# Mutations in an antibody Fv against PRELID2

The target was human PRELI domain-containing protein 2 (PRELID2).

Target sequence (residues cited without a prefix): MGVSVDVHQVYKYPFEQVVASFLRKYPNPMDKNVISVKIMEEKRDESTGVIYRKRIAICQNVVPEILRKSLSTLVILCWKKVSILKVPNIQLEEESWLNPRERNMAIRSHCLTWTQYASMKEESVFRESMENPNWTEFIQRGRISITGVGFLNCVLETFASTFLRQGAQKGIRIMEMLLKEQCGAPLAE

Starting Fv (heavy chain H: and light chain L:, each numbered sequentially): VH: QVQLQESGAGLVKPSETLSLTCGVAGGSFSGYYWSWIRQPPGKGLEWIGEIYHSGSTSYNPSLKSRVTISVDTSKSQFSLKLSSVTAADTAVYYCARDEWYYDLSGYFDYWGQGTLVTVSS VL: DIQMTQSPSILSASVGDRVTITCRASQSIRSWLAWYQQKPGKAPTLVIYDASSLESGVPSRFSGTESGTEFTLTISSLQPDDFATYYCQQYDSYPLTFGQGTKLEIK

Co-folded model of the target and the binder:
Amino acid sequence: MGVSVDVHQVYKYPFEQVVASFLRKYPNPMDKNVISVKIMEEKRDESTGVIYRKRIAICQNVVPEILRKSLSTLVILCWKKVSILKVPNIQLEEESWLNPRERNMAIRSHCLTWTQYASMKEESVFRESMENPNWTEFIQRGRISITGVGFLNCVLETFASTFLRQGAQKGIRIMEMLLKEQCGAPLAE
Amino acid sequence: QVQLQESGAGLVKPSETLSLTCGVAGGSFSGYYWSWIRQPPGKGLEWIGEIYHSGSTSYNPSLKSRVTISVDTSKSQFSLKLSSVTAADTAVYYCARDEWYYDLSGYFDYWGQGTLVTVSS
Amino acid sequence: DIQMTQSPSILSASVGDRVTITCRASQSIRSWLAWYQQKPGKAPTLVIYDASSLESGVPSRFSGTESGTEFTLTISSLQPDDFATYYCQQYDSYPLTFGQGTKLEIK
């Protein structure tokens, strides 16, 4: 059975400022789990103005450390026998579609690690707020389904959903910090 | 305008493999999720699974041991294989596009016309 | 799995009537719900997404609302073209699931 994590945030800054801050978000000293981010592809669709970017992020795999500290002996012994979960780093693929004319941006992330056992994806949209055109709506949804590792399916789904939720909250704090530093106080209505 | 069309054998023997292909025309293949959905005659809809152009898949757990979805982005096509079929697998099979442009994915804005696959017992 | 339960299973109505079809989710799905219309021998077509947003080209007599885990499709003044089977579908979490359908028939 899959799990989902939803985030909804309104940044009180115009779309262009929010996107600019998002594109500078990594590397950031507040997020030590992201080891590197490389741009693999960038294209512009001349007919629509849409800018596509593909990036590969390498992140530290914190699952072994957290599981080692928190789980029962039985779960730890079972986890030790599933060697694929012990990889030192996790690869994430991020794709983005920035549409300056329509003032929206879509981002999709997939975990490239563990694909035999897991579907882990995250989708995000930045768009002009319907309440105030000087504000930006951010919507993010993570969806996770883990199969094929026996009783660990539910344990790993719970851990992954917690990880996504905490990561989303950290991302919001980073964005608010960047916006305040780069653009000043939030805009009022 | 995006168009999807299912193709494949309409009759499959029990215990064999059902195989279908969906061709996508009139729009971008990249950047969308593509799904297979089935409908037994006179009954409701069941989501089978989805695939992204990278090959990343998600399957309905009820079918997971028997389903393979694959993609050929150079041909703008994706395919369904369902193994070990029984009479219960007789259905109209649809391919569908998962919309993303203004919202998050998960709902289907374009559907193929559907193809009936009968499993003869 | 999230179960989607539609009511009624069959609804008889006349042209011009206001009709409502209900869909209930077995747990919170926020606003991640779509409505589809299906005519006999045809593929489903999208009517509503995100619980209340009208798909392009769909007549304004269609509307969707939500309250908690209950979702409603309303047709304000039924037209001959509206007689069909309607399905709700959640896209909050895997597996994606549909309601069992509501058949809207001529009275």

All structures and binding effects here were predicted by computation, and experiments might show something different.

## Step 1: H:W100R and H:G106D

H:W100R and H:G106D, both in CDR-H3, ranked just as poorly as the starting sequence. Neither Fv could be placed reliably on the target, so there were no contacts by which to judge the added charges. Both mutations were dropped.

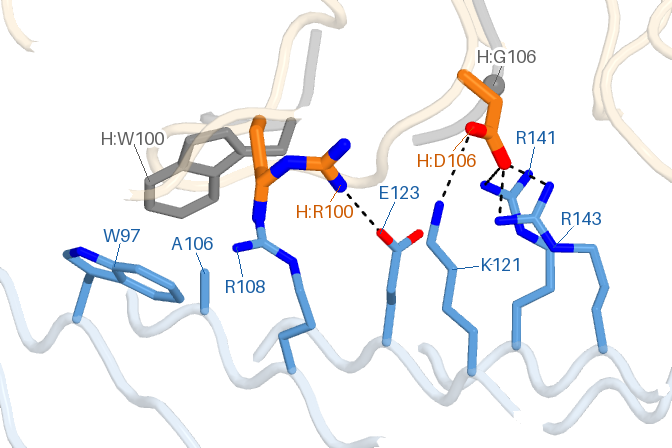
H:W100R and H:G106D with target residues including W97, R108, K121 and R143; old side chains are gray, new ones orange and target residues blue. Each close-up shows one of several predicted models, with close polar atoms joined by dashes; a bond that most other predictions lack is treated as absent in the text.

## Step 2: H:L104F

With H:L104F in CDR-H3, predicted affinity was far higher. The Fv now took up a defined position, with the phenylalanine against target strand residues E123, S124, V125, I139 and R141. The broad ring probably covered the nonpolar V125 and I139 better than leucine could. This variant became the parent sequence.

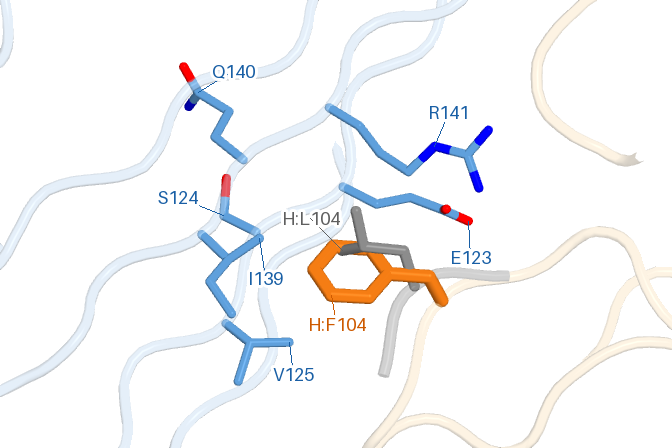
H:L104F with target E123, S124, V125, I139, Q140 and R141.

## Step 3: H:H53R, H:F104L and L:R30S

Combining H:H53R in CDR-H2, the reversion H:F104L and L:R30S in CDR-L1 was computed to be strongly unfavorable. In the parent sequence, H:H53 had grazed target E95 and L:R30 had formed a salt bridge with target D6. The variant had no dependable binding mode and was discarded. Losing the ring or the salt bridge could have contributed, but no mutation was isolated.

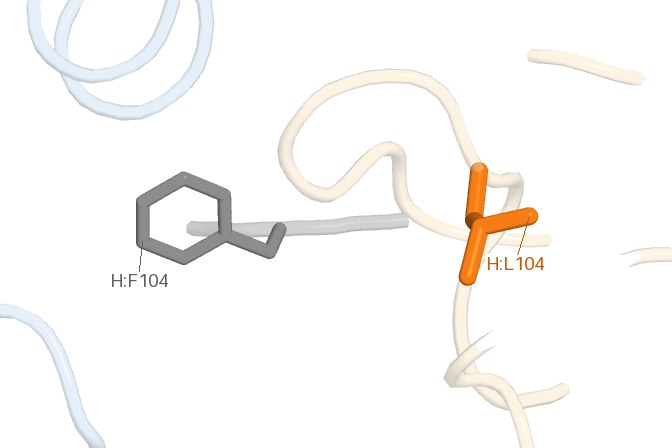
H:F104L, with the parent Fv superimposed on the variant's pose.

## Step 4: H:H53Y, H:F104L and L:R30S

H:H53Y, again with H:F104L and L:R30S, scored far below the parent sequence and was not kept. Placement was uncertain whether H:53 held a charged arginine or an aromatic tyrosine, which cast suspicion on the two shared mutations.

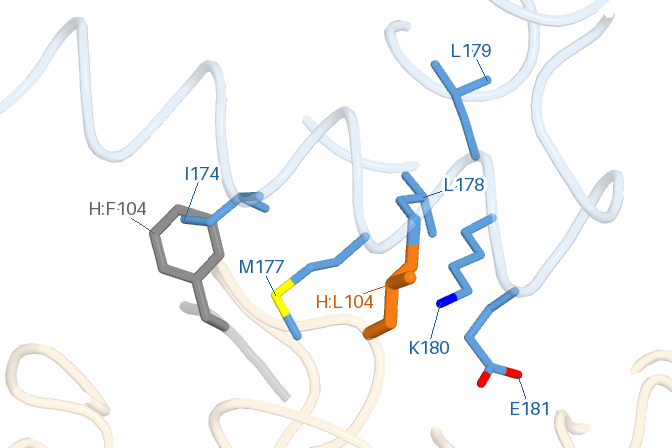
H:F104L with target I174 and M177 to E181, the parent Fv overlaid on the variant's pose.

## Step 5: H:W100S and L:R30S

Together, H:W100S and L:R30S were expected to hurt severely, and both were rejected. Although H:F104 remained, no reliable complex emerged. H:W100 had only brushed target R108, but its bulk may have supported CDR-H3. That loss could not be separated from removal of the salt bridge to D6.

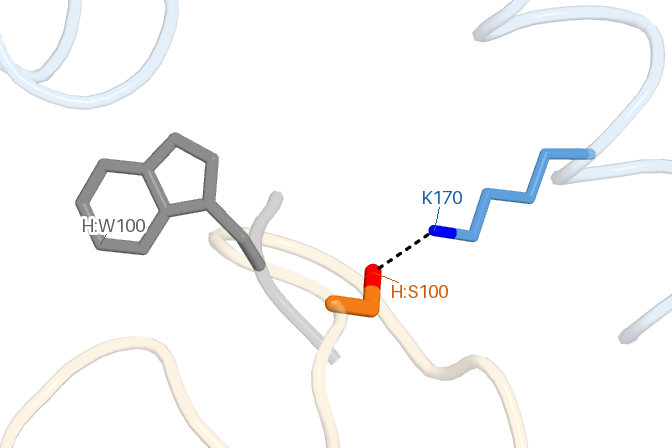
H:W100S with target K170, the parent Fv overlaid on the variant's pose.

## Step 6: H:S54R, H:F104L and L:R30S

The CDR-H2 mutation H:S54R, with H:F104L and L:R30S, ranked far worse. H:S54 had made no lasting contact, and the variant's position was too uncertain to show what arginine did there. As in steps 3 and 4, a CDR-H2 change failed to offset the other two, and the parent sequence stood.

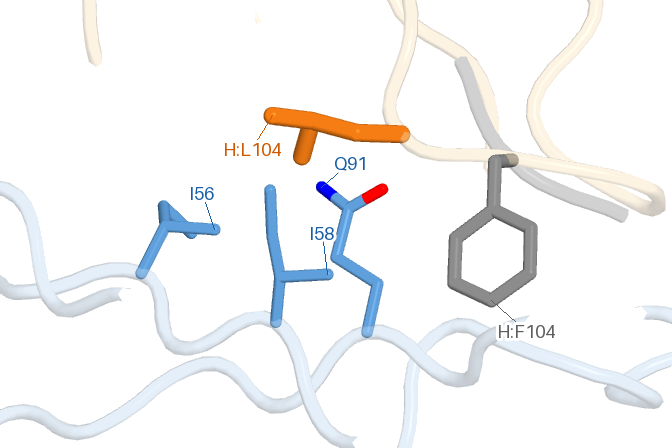
H:F104L with target I56, I58 and Q91, the parent Fv superimposed on the variant's pose.

## Step 7: H:F104L, L:S31Y and L:D50K

H:F104L with L:S31Y in CDR-L1 and L:D50K in CDR-L2 scored above the parent sequence and replaced it. Leucine occupied much the same patch as phenylalanine, so the ring was not indispensable.

The light-chain contacts did not explain the gain: neither residue at L:31 engaged the target consistently, and L:K50 put a positive charge near target R127, where aspartate had made no stable contact. The benefit may have been indirect. Hydrogen bonds appeared from H:S58 to target K121 and from the H:Y102 backbone to R127, although others to H110 and N99 disappeared.

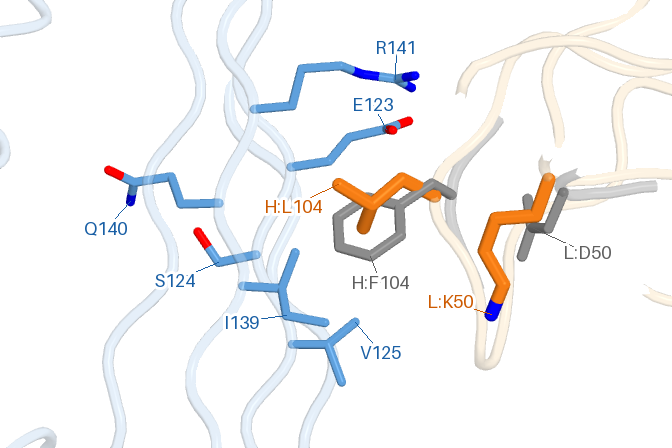
H:F104L and L:D50K with target E123 to V125 and I139 to R141.

## Step 8: L:R30S, L:Y31S and L:K50D

Predicted affinity was far lower when L:R30S accompanied the reversions L:Y31S and L:K50D. This amounted to the starting Fv without the arginine that had paired with target D6, and it likewise found no clear binding position. The parent sequence was retained.

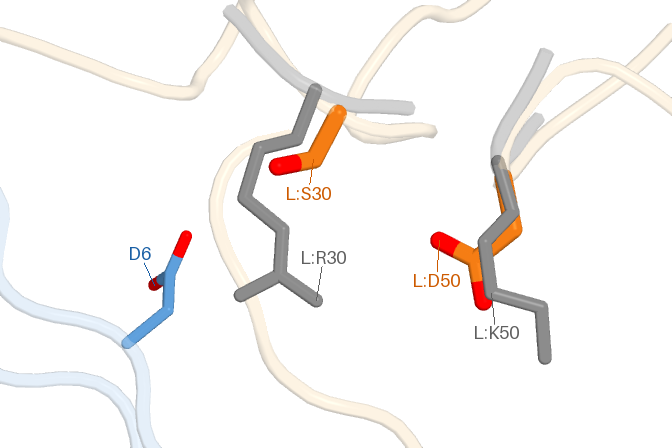
L:R30S and L:K50D with target D6.

## Step 9: L:R30S

L:R30S alone ranked about level with the parent sequence and was not adopted. Serine replaced the salt bridge to target D6 with a hydrogen bond, apparently an adequate substitute here. The collapse in step 8 therefore pointed to the reversions at L:31 and L:50, without distinguishing between them.

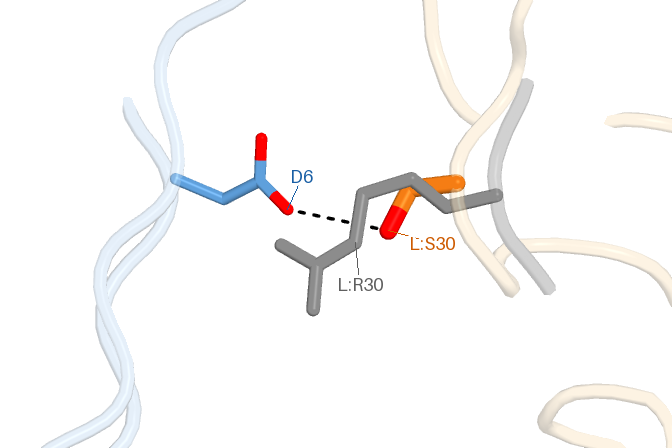
L:R30S with target D6.

## Step 10: H:W100T

H:W100T was computed to be highly unfavorable. In this parent sequence, tryptophan lay against target W97, A106 and R108. Threonine reached only R108, and its hydrogen bond there apparently could not replace the wide aromatic surface. Backbone hydrogen bonds from H:Y102 to R127 and L:Y91 to R143 were also lost. Tryptophan stayed.

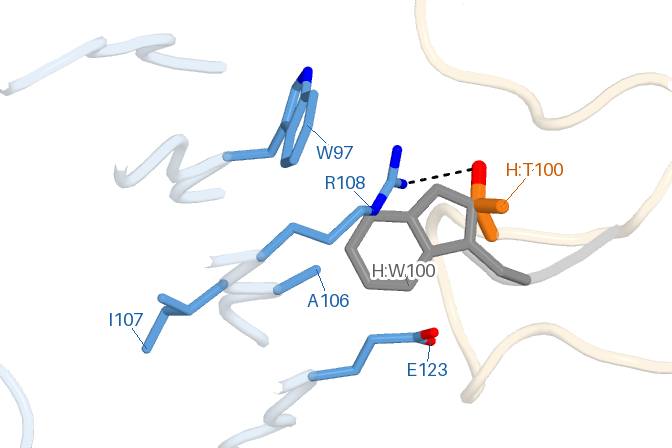
H:W100T with target W97, A106, I107, R108 and E123.

## Step 11: H:L104F and H:G106D

The pair H:L104F and H:G106D was expected to help, and both entered the parent sequence. Phenylalanine returned to the V125 and I139 patch. Where glycine had only skimmed target R141 and R143, aspartate formed salt bridges with K121 and R143. Matching these positive charges plausibly contributed, though its share was not isolated, and H:G106D had not rescued the starting Fv when paired with H:W100R.

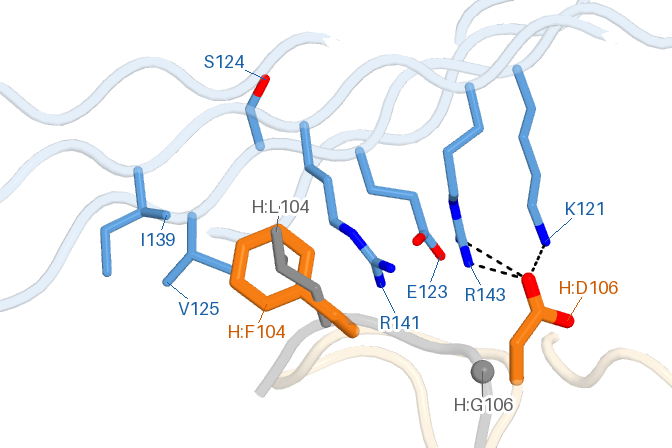
H:L104F and H:G106D with target residues including K121, V125, I139 and R143.

## Step 12: H:Y101M, L:R30H and L:D92H

A variant carrying H:Y101M in CDR-H3, L:R30H in CDR-L1 and L:D92H in CDR-L3 ranked worse and was set aside. Methionine lost the tyrosine's contact with target W97, while L:H30 still touched D6 but formed no salt bridge. L:H92 kept the backbone hydrogen bond to S4 and lost the one to R141. These losses seemingly outweighed any relief from removing a negative charge near D6.

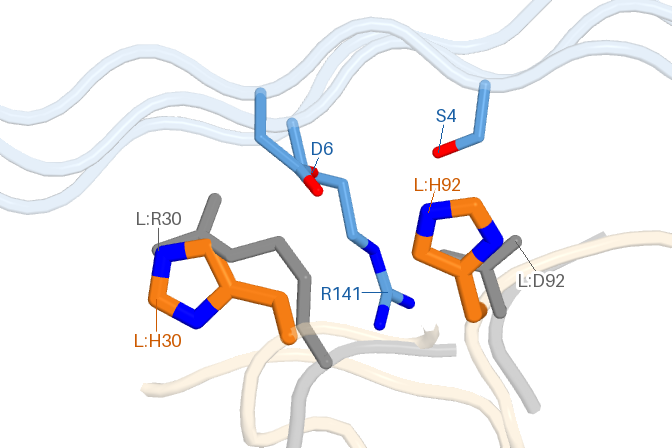
L:D92H and L:R30H with target S4, D6 and R141.

## Step 13: H:S56Y and L:S93T

With H:S56Y in CDR-H2 and L:S93T in CDR-L3, predicted affinity was higher. H:S56 had scarcely reached target H110, whereas tyrosine rested against H110, C111, L112, T115 and S119 and hydrogen-bonded to the backbones of C111 and M120. At L:93, glancing contacts with target G2 to S4 gave way to firmer contact with G2. The tyrosine's ring and hydroxyl offered a plausible explanation, but neither mutation was tested alone. Both were carried forward.

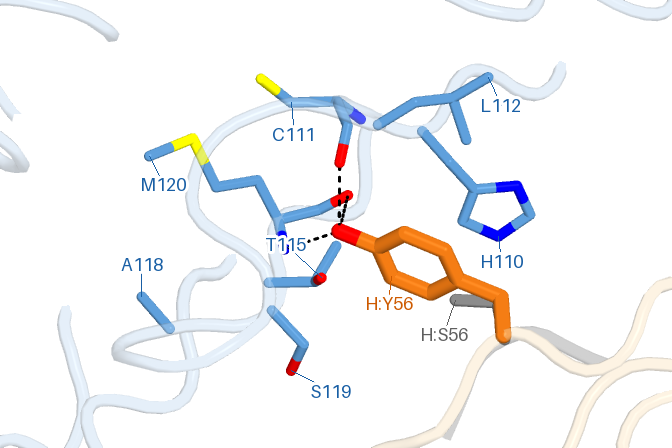
H:S56Y with target H110, C111, L112, T115 and A118 to M120.

## Step 14: H:H53K

H:H53K left predicted affinity essentially unchanged. Lysine formed a salt bridge with target E95, which histidine had hardly contacted. However, H:Y52 lost its hold on R108 and H:Y56 lost its hydrogen bond to C111, so gains and losses may have cancelled. The parent sequence kept histidine.

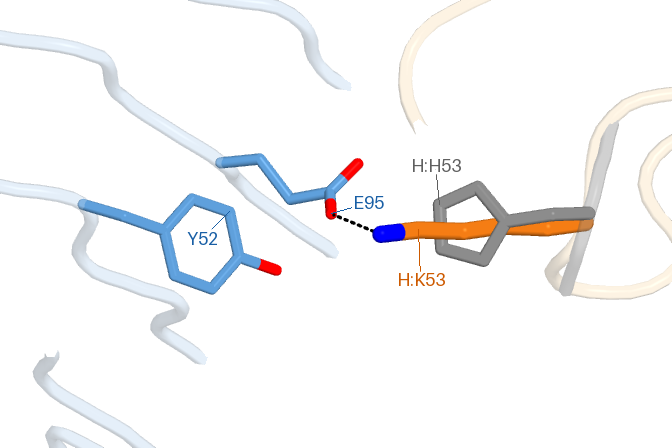
H:H53K with target residues Y52 and E95.

## The resulting Fv

The best design was the one from step 13, which ranked far better than the start and had a confidently predicted interface. It carried H:S56Y, H:L104F, H:G106D, L:S31Y, L:D50K and L:S93T.

Final sequence: VH: QVQLQESGAGLVKPSETLSLTCGVAGGSFSGYYWSWIRQPPGKGLEWIGEIYHSGYTSYNPSLKSRVTISVDTSKSQFSLKLSSVTAADTAVYYCARDEWYYDFSDYFDYWGQGTLVTVSS VL: DIQMTQSPSILSASVGDRVTITCRASQSIRYWLAWYQQKPGKAPTLVIYKASSLESGVPSRFSGTESGTEFTLTISSLQPDDFATYYCQQYDTYPLTFGQGTKLEIK

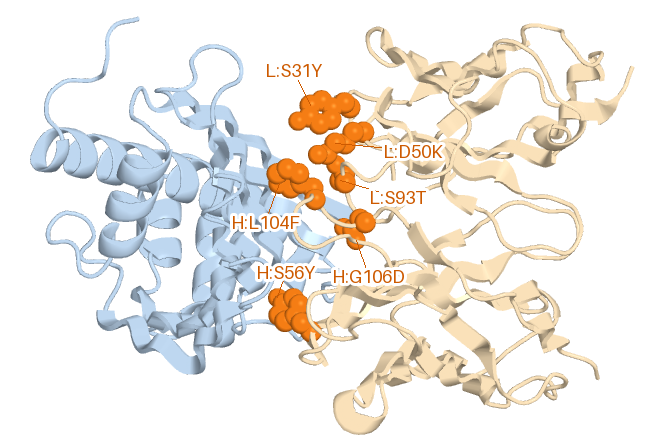
The whole final complex, with the target pale blue, the Fv pale orange and side chains that differ from the start as orange spheres.

## What the predictions favored against PRELID2

The predictions favored large aromatic side chains across the target's strands: tryptophan at H:100, tyrosine at H:56 beside H110 and L112, and phenylalanine at H:104 over V125 and I139. Leucine served at H:104 only alongside L:Y31 and L:K50, a pair whose benefit had no clear structural explanation.

Acidic and polar groups suited the target's basic cluster of K121, R141 and R143. H:D106 and H:E50 supplied salt bridges there, supported by hydrogen bonds from H:S105 and CDR-L3. Nearby, H:Y33 and H:Y52 covered R108 and H110, while target D6 accepted either arginine or, in the one direct comparison, serine at L:30.

The predictions argued against small polar residues at H:100, against leaving out both H:F104 and the L:Y31/L:K50 pair, and against combining H:Y101M, L:R30H and L:D92H. An extra salt bridge from H:53 brought no computed gain, so a new contact was best judged together with what changed around it.